Tuning a minibinder against an NTF2 family protein

The target is a nuclear transport factor 2 (NTF2) family protein from Nocardioides ochotonae, possibly a single domain of it.

Target sequence: MTLEELLAHAEITDLVHARLHCLDTKDWDRYGGFHTRDVVSRTWGDFPDDSAAAAAVVGRDALVAAVRTALGGPVPVTTVHRVQLADLRVTSSTTAEGTWSMEDRLWWEHADGLEHLHGWGHHQETYRLEDTWLVASRTLQRTRVERTPGYFDHLETSV

The binder is a 65-residue miniprotein that initially has no reliable predicted placement on the target.

Starting sequence: MKQRKFTKEELEELIEDSSSAIANLLEFYQEAVKKGNKKMARFFLETIKIASEDFFEEAKEIIER

In silico complex, binder last:
């Protein structure tokens, strides 16, 4: 591993952690800036029967709008995302690919009490170096989901 | 001080980005409707609303500059 590759590993690791921290703290002003303008994100679809064929949201602005819709409405969703590096490979001076083992917890409230989702899976990501390293694409591949039956019910009443 | 972009270039870039994003979201909205998945259809519809509002505010700022 070259020094340039080692520095890229560190910067991409910081990028991935900072992105998820902003997601969990709902820092929408900063969240978009971790992604390329043309980012492709595949996160949303039916669980667990969705084999990562979830709909792609394309573009930084569309991604922020989608996350705001999902997490930040009148019934806000509390989130905790945890990741652990599985594989990270610098593929050129300006490109890289990463796989992150991930676990997340989502909580929201409605009239009958607290709903939640606990998920396990992987983030498959690509990165591009512009002024800094940015996320260029990501796919959430769920391996297991445990949830209350009210998942997305807040979208039917609040958004 | 923020560096200004030319208004024509900014608006063209915004239009390209917004139209692509909305077209993609509409495709998945239509797919959700065909599958009878009302929750996902509503999710994509609300996301289109937010993206359109963002386009409006950004375009207004560029035009009024």
């Amino acid at each position: 591993m070259t020094l340039e590759e080692l520095l890229a590993h560190a910067e991409i690791t910081d990028l991935v952690h900072a992105r998820l921290h902003c997601l969990d703290t709902k820092d929408w002003d900063r969240y978009g800036g971790f992604h390329t303008r043309d980012v492709v994100s595949r996160t949303w679809g039916d669980f667990p029967d969705d084999s990562a064929a979830a709909a792609a949201v394309v573009g930084r602005d569309a991604l922020v709008a989608a996350v705001r819709t999902a997490l930040g409405g009148p019934v806000p969703v509390t989130t905790v995302h945890r990741v652990q590096l599985a594989d990270l490979r610098v593929t050129s001076s300006t490109t890289a690919e990463g796989t992150w083992s991930m676990e997340d917890r989502l909580w929201w409230e409605h009239a009958d009490g607290l709903e939640h989702l606990h998920g396990w899976g992987h983030h498959q990501e690509t990165y591009r170096l512009e002024d800094t390293w940015l996320v260029a694409s990501r796919t959430l591949q769920r391996t297991r989901v445990e949830r209350t039956p009210g998942y997305f019910d807040h979208l039917e009443t609040s958004v | 001080m923020k560096q200004r972009k030319f208004t024509k270039e900014e608006l063209e870039e915004l239009i390209e980005d917004s139209s692509s994003a909305i077209a993609n979201l509409l495709e998945f909205y239509q797919e959700a409707v065909k599958k009878g998945n009302k929750k996902m259809a509503r999710f994509f519809l609300e996301t289109i609303k937010i993206a359109s509002e963002d386009f409006f505010e950004e375009a207004k700022e560029i035009i009024e500059r």

The target site spans a helical stretch from D61 to A70, strand residues including W44 and A55 to V58, and loops carrying R37, G45, D46 and the region from P149 to E156. Below, target residues are always marked as such, and all others belong to the binder.

Every structure here, like every gain, loss or tie, is a computational estimate rather than a measurement. Each variant is built on the working design, the best so far, and compared with it.

1. What do F28→E/E46→W, one mutation in each binder helix, do to the starting design? Result: predicted affinity rises sharply, and this becomes the working design. The binder now has a defined position. E28, in helix 1, rests against target A55 and hydrogen-bonds to the backbone of target A56, while W46, in helix 2, lies against target T69. Each helix plausibly gains a foothold, though neither mutation can be credited alone.

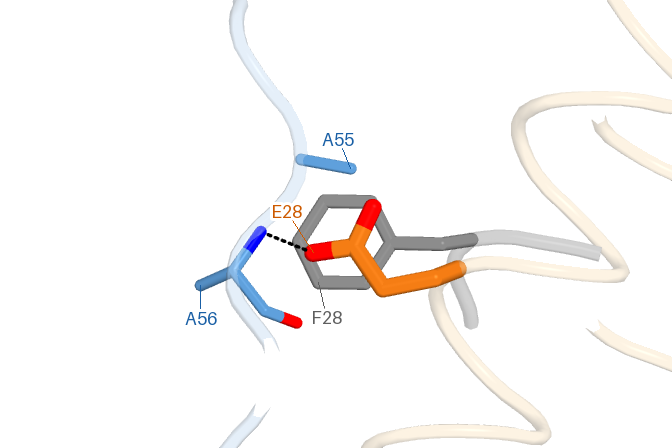
F28→E beside target A55 and A56, with the old side chain gray, the new one orange and target residues blue. Dashes in these pictures mark polar contacts in a single prediction; the text counts only contacts that most of the models share.

2. What happens with M40→Y/E58→K in helix 2? Result: predicted affinity holds level, and the working design stands. M40 contacts target W44 and G45; tyrosine adds target D46 and F152, plus a hydrogen bond to the target G45 backbone. K58 turns a like-charge pairing with target D61 into a salt bridge. These attractive-looking contacts do not explain the tie.

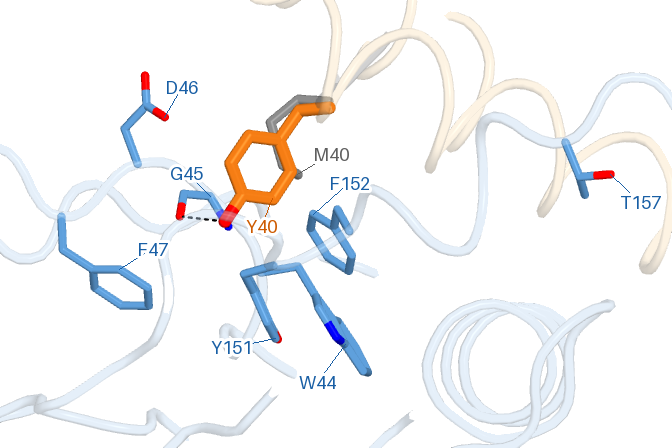
M40→Y with target W44, G45, D46 and F152.

3. Does E13→D in helix 1 matter? Result: the variant performs about the same in silico and is not kept. The shorter acid loses the salt bridge to target R37, and E28 loses its hydrogen bond to target A56. Both losses seem tolerable here, perhaps partly because D17 also pairs with target R37.

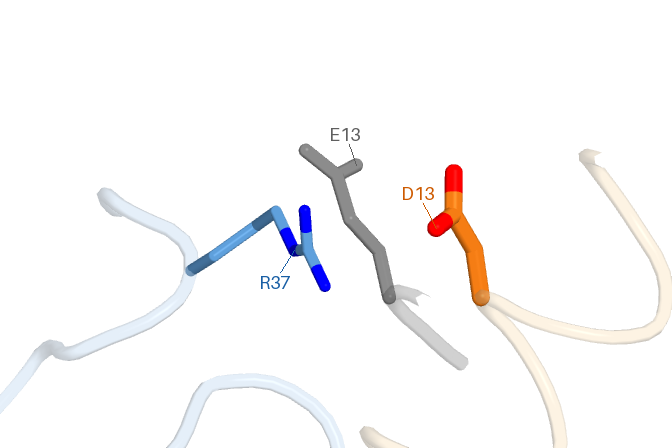
E13→D next to target R37.

4. How does E13→W/D17→Y/K39→T fare? Result: it underperforms badly in silico and is dropped. E13 and D17 give up their salt bridges to target R37, which W13 still touches, while Y17 finds no lasting partner. In helix 2, T39 contacts target F152 where lysine paired with target D153. The binder also shifts. Losing charge pairs on both helices is a likely cause.

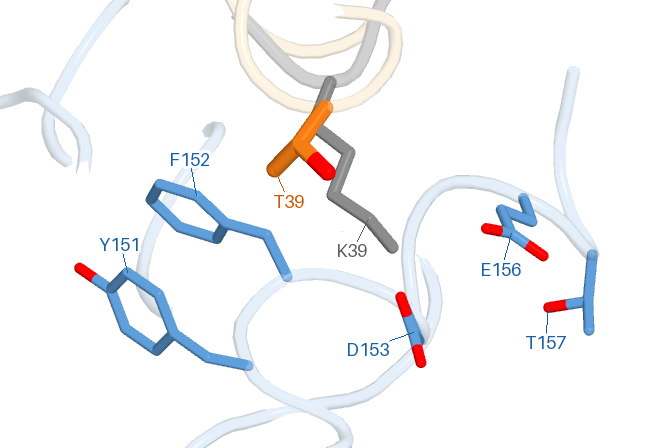
K39→T with target Y151, F152 and D153.

5. What about A21→R/E28→K in helix 1? Result: predicted affinity falls steeply, so neither mutation stays. A21 sits against target A62 and E28 bonds to the backbone of target A56, but the variant cannot be placed reliably. Arginine may crowd a tight spot, and lysine cannot accept a hydrogen bond as glutamate does.

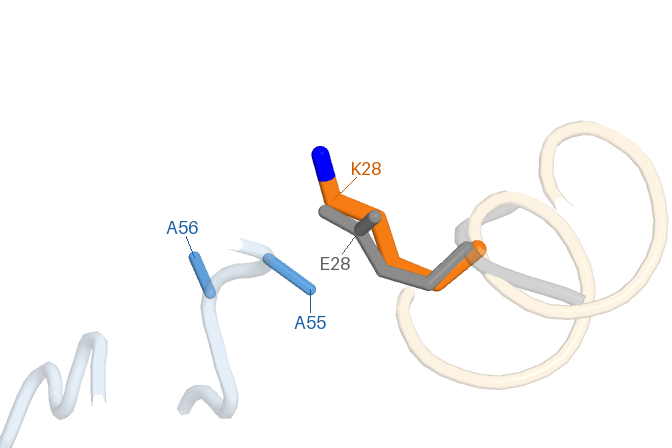
E28→K near target A55 and A56, with the variant laid onto the earlier design's pose.

6. Where does K39→Y/F43→V/E58→L in helix 2 lead? Result: the variant underperforms in silico and is set aside. The binder sits differently, with Y39 exchanging the salt bridge to target D153 for contacts with target A70 and F152, including a backbone hydrogen bond to the former. F43 touches target W44, A66, T69 and A70; valine no longer reaches target A66. L58 leaves target D61 and only grazes target R37. The lost bridge and smaller hydrophobic side chain may both contribute.

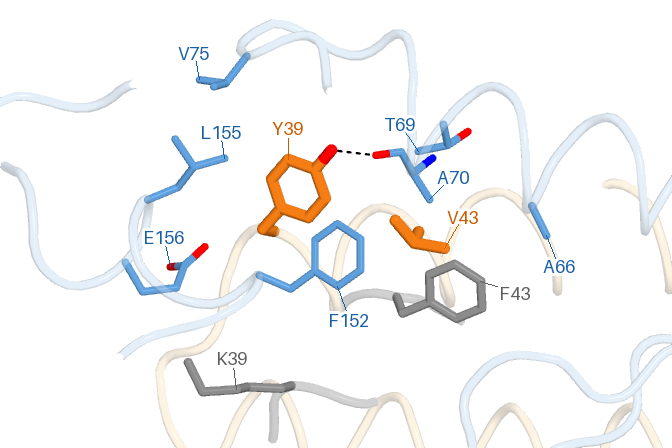
F43→V/K39→Y with target A66, T69, A70 and F152.

7. How do E13→W/F43→V behave as a pair? Result: a large fall in predicted affinity rules them out. E13 normally pairs with target R37 and F43 nestles between target W44 and the target helix, but no dependable placement remains. Both mutations also appear in earlier losing variants, yet neither is tested alone.

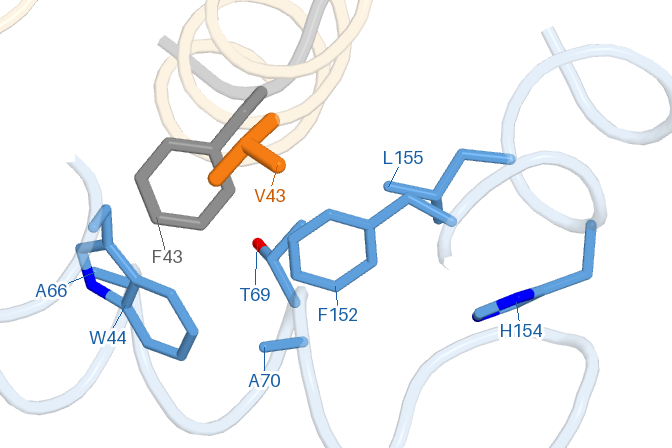
F43→V with target W44, A66, T69 and A70.

8. What does F43→W do by itself? Result: predicted affinity falls, and phenylalanine stays. Tryptophan keeps the old partners, adds target F152 and L155, and hydrogen-bonds to the backbone of target A66. Elsewhere, E28 loses its bond to target A56, M40 its contact with target G45, and I50 its contact with target T69. The larger ring may win local contacts at the expense of the overall fit.

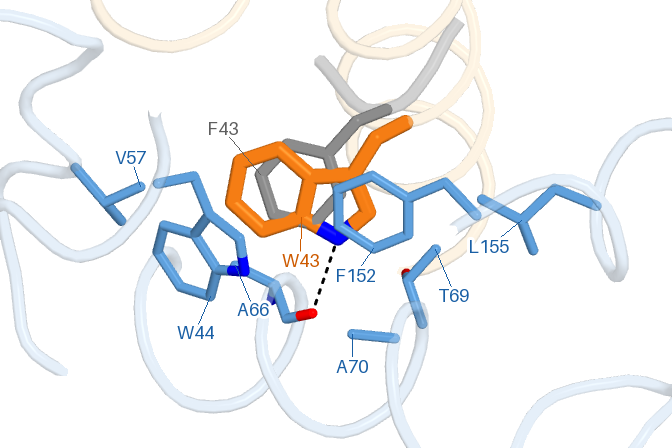
F43→W among target W44, A66, T69, F152 and L155.

9. What comes of E13→D/F43→Y/F44→Y? Result: it underperforms by a wide margin in silico and is discarded. Y43 adds hydrogen bonds to target W44 and the target A66 backbone. However, Y44 only brushes target W44 and A55, where F44 rested on the latter, D13 loses the bridge to target R37, and M40 parts from target G45. Since E13→D is neutral alone, suspicion falls on the tyrosines, whose hydroxyls may be awkward to bury.

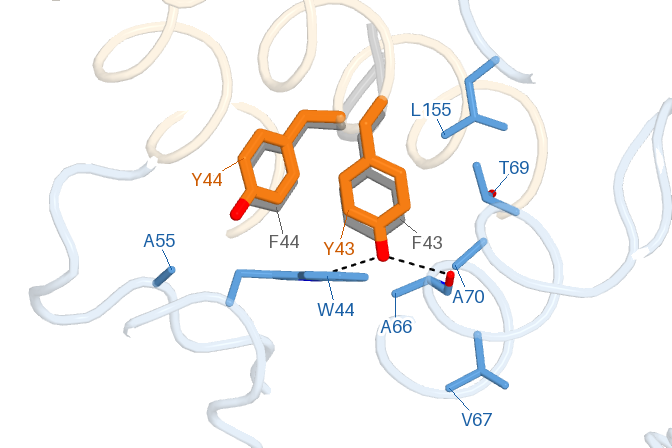
F43→Y/F44→Y with target W44, A55, A66 and T69.

10. What is the effect of A51→L in helix 2? Result: the variant outperforms the working design in silico and replaces it. Alanine scarcely reaches target A65, whereas leucine settles against target D61 and A62, probably filling spare room along the target helix. Meanwhile, N24 switches its hydrogen bond from the backbone of target V58 to that of target A56.

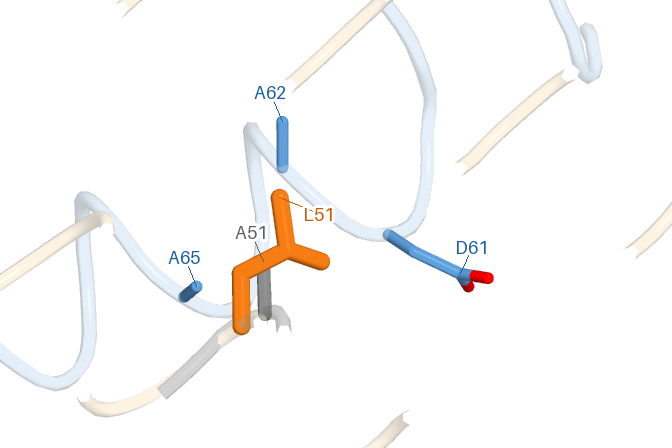
A51→L beside target D61, A62 and A65.

11. Does N37→H in the binder's loop make a difference? Result: predicted affinity is essentially unchanged, and N37 stays. Both side chains merely skim target D46, suggesting that this position contributes little.

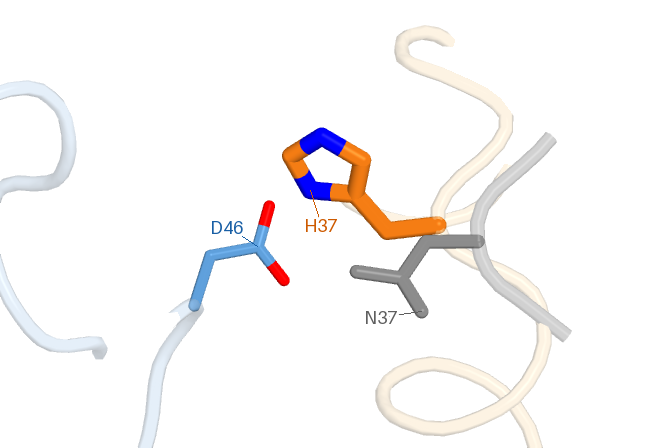
N37→H near target D46.

12. And S19→G in helix 1? Result: a tie in silico, so S19 remains. Neither residue keeps up any contact with the target. Glycine tends to destabilize helices, but no clear penalty shows here.

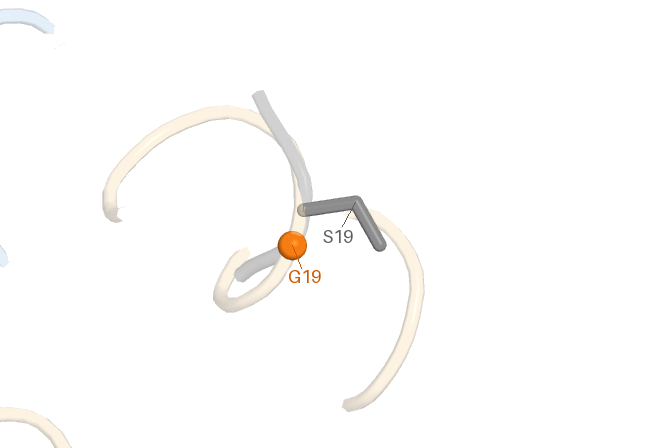
S19→G, with no target residue close enough to draw.

13. How does A21→S/E27→Q/W46→L compare? Result: predicted affinity rises, and all three mutations carry forward. A21 lightly touches target V58 and A62, while serine hydrogen-bonds to the target V58 backbone. W46, by now leaning on target S158, gives way to a leucine contacting target T69 and L155. Position 27 has no stable target contact either way. Serine and leucine are the likelier contributors, though their effects cannot be separated.

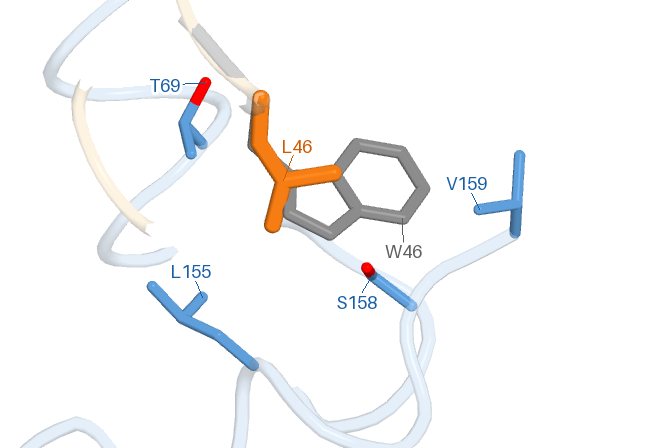
W46→L with target T69, L155, S158 and V159.

14. What follows from M40→A/F43→Y/L46→S in helix 2? Result: predicted affinity falls a long way, and the variant is rejected. A40 loses methionine's contacts with target W44, G45 and F152. Y43 hydrogen-bonds to target W44 but lets go of target A70 and F152, and S46 loses target L155 and hardly reaches target T69. K39 also loses contacts with target P149 and F152. Together, the mutations appear to strip away much of the hydrophobic interface.

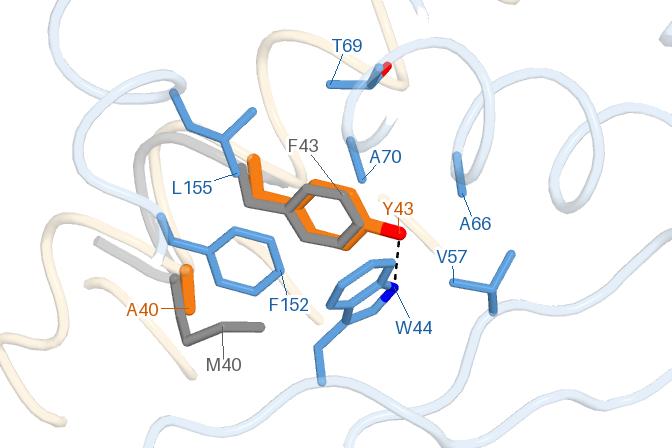
F43→Y/M40→A with target W44, A66, T69 and F152.

15. How does the design respond to N24→Y/M40→A/D54→A? Result: it underperforms heavily in silico, and nothing is kept. The mutations replace N24, which bonds to the target V58 backbone, M40, which lies against target W44, G45 and F152, and D54, which forms a salt bridge with target R68. No trustworthy placement emerges, plausibly because several separate anchors go at once.

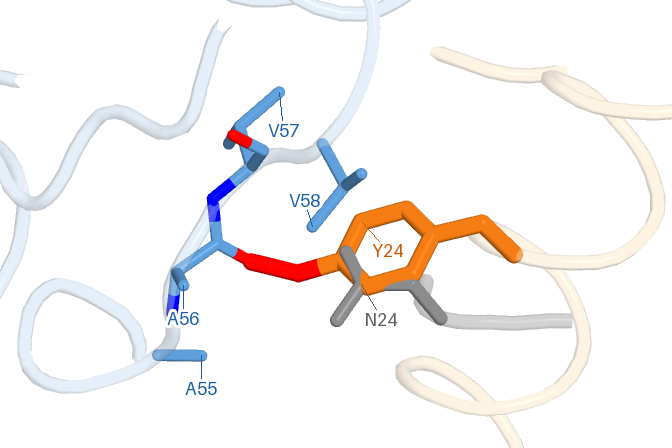
N24→Y beside target A55, A56, V57 and V58.

16. What does I50→A in helix 2 bring? Result: it outperforms in silico and is adopted. Isoleucine presses on target A65 and T69, while alanine only grazes them and target R68. Hydrogen bonds from K39 to target P149 and from T47 to target T69 disappear, as does F43's contact with target F152. These losses do not explain the gain, though a smaller residue might let the helices sit together more comfortably.

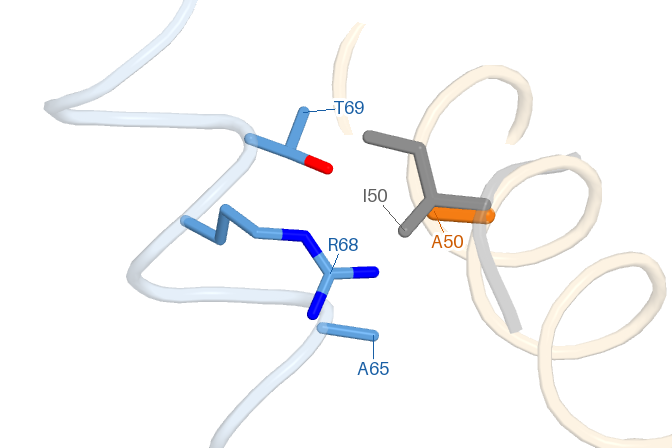
I50→A facing target A65, R68 and T69.

Variant 16 is the best design overall and far outperforms the start in silico. Relative to the starting sequence, it carries A21→S/E27→Q/F28→E/E46→L/I50→A/A51→L.

Final sequence: MKQRKFTKEELEELIEDSSSSIANLLQEYQEAVKKGNKKMARFFLLTIKALSEDFFEEAKEIIER

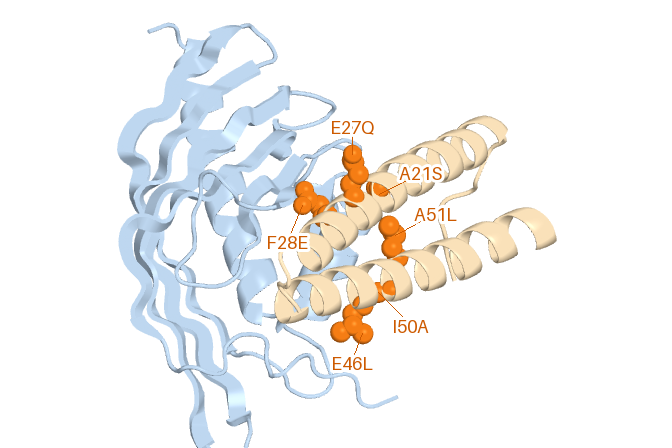
The final complex, with the target pale blue, the binder pale orange and side chains that differ from the start as orange spheres.

So what does this target want? The predictions favor a hydrophobic face on helix 2, with F43 between target W44 and the target helix, flanked by M40, F44 and L46. Size matters position by position: single mutations support phenylalanine over tryptophan at 43, leucine over alanine at 51, and alanine over isoleucine at 50.

On helix 1, the favored design uses polar S21, N24 and E28 to hydrogen-bond to the target's strand backbone. Charge pairs complete the modelled interface: E13 and D17 with target R37, K39 with target D153, and D54 with target R68.

The predictions argue against valine or tyrosine at 43, alanine at 40, positive charges at 21 and 28, and removing several salt bridges together, though this evidence comes from combined mutations. They also caution against chasing contacts, since adding more does not reliably raise predicted affinity.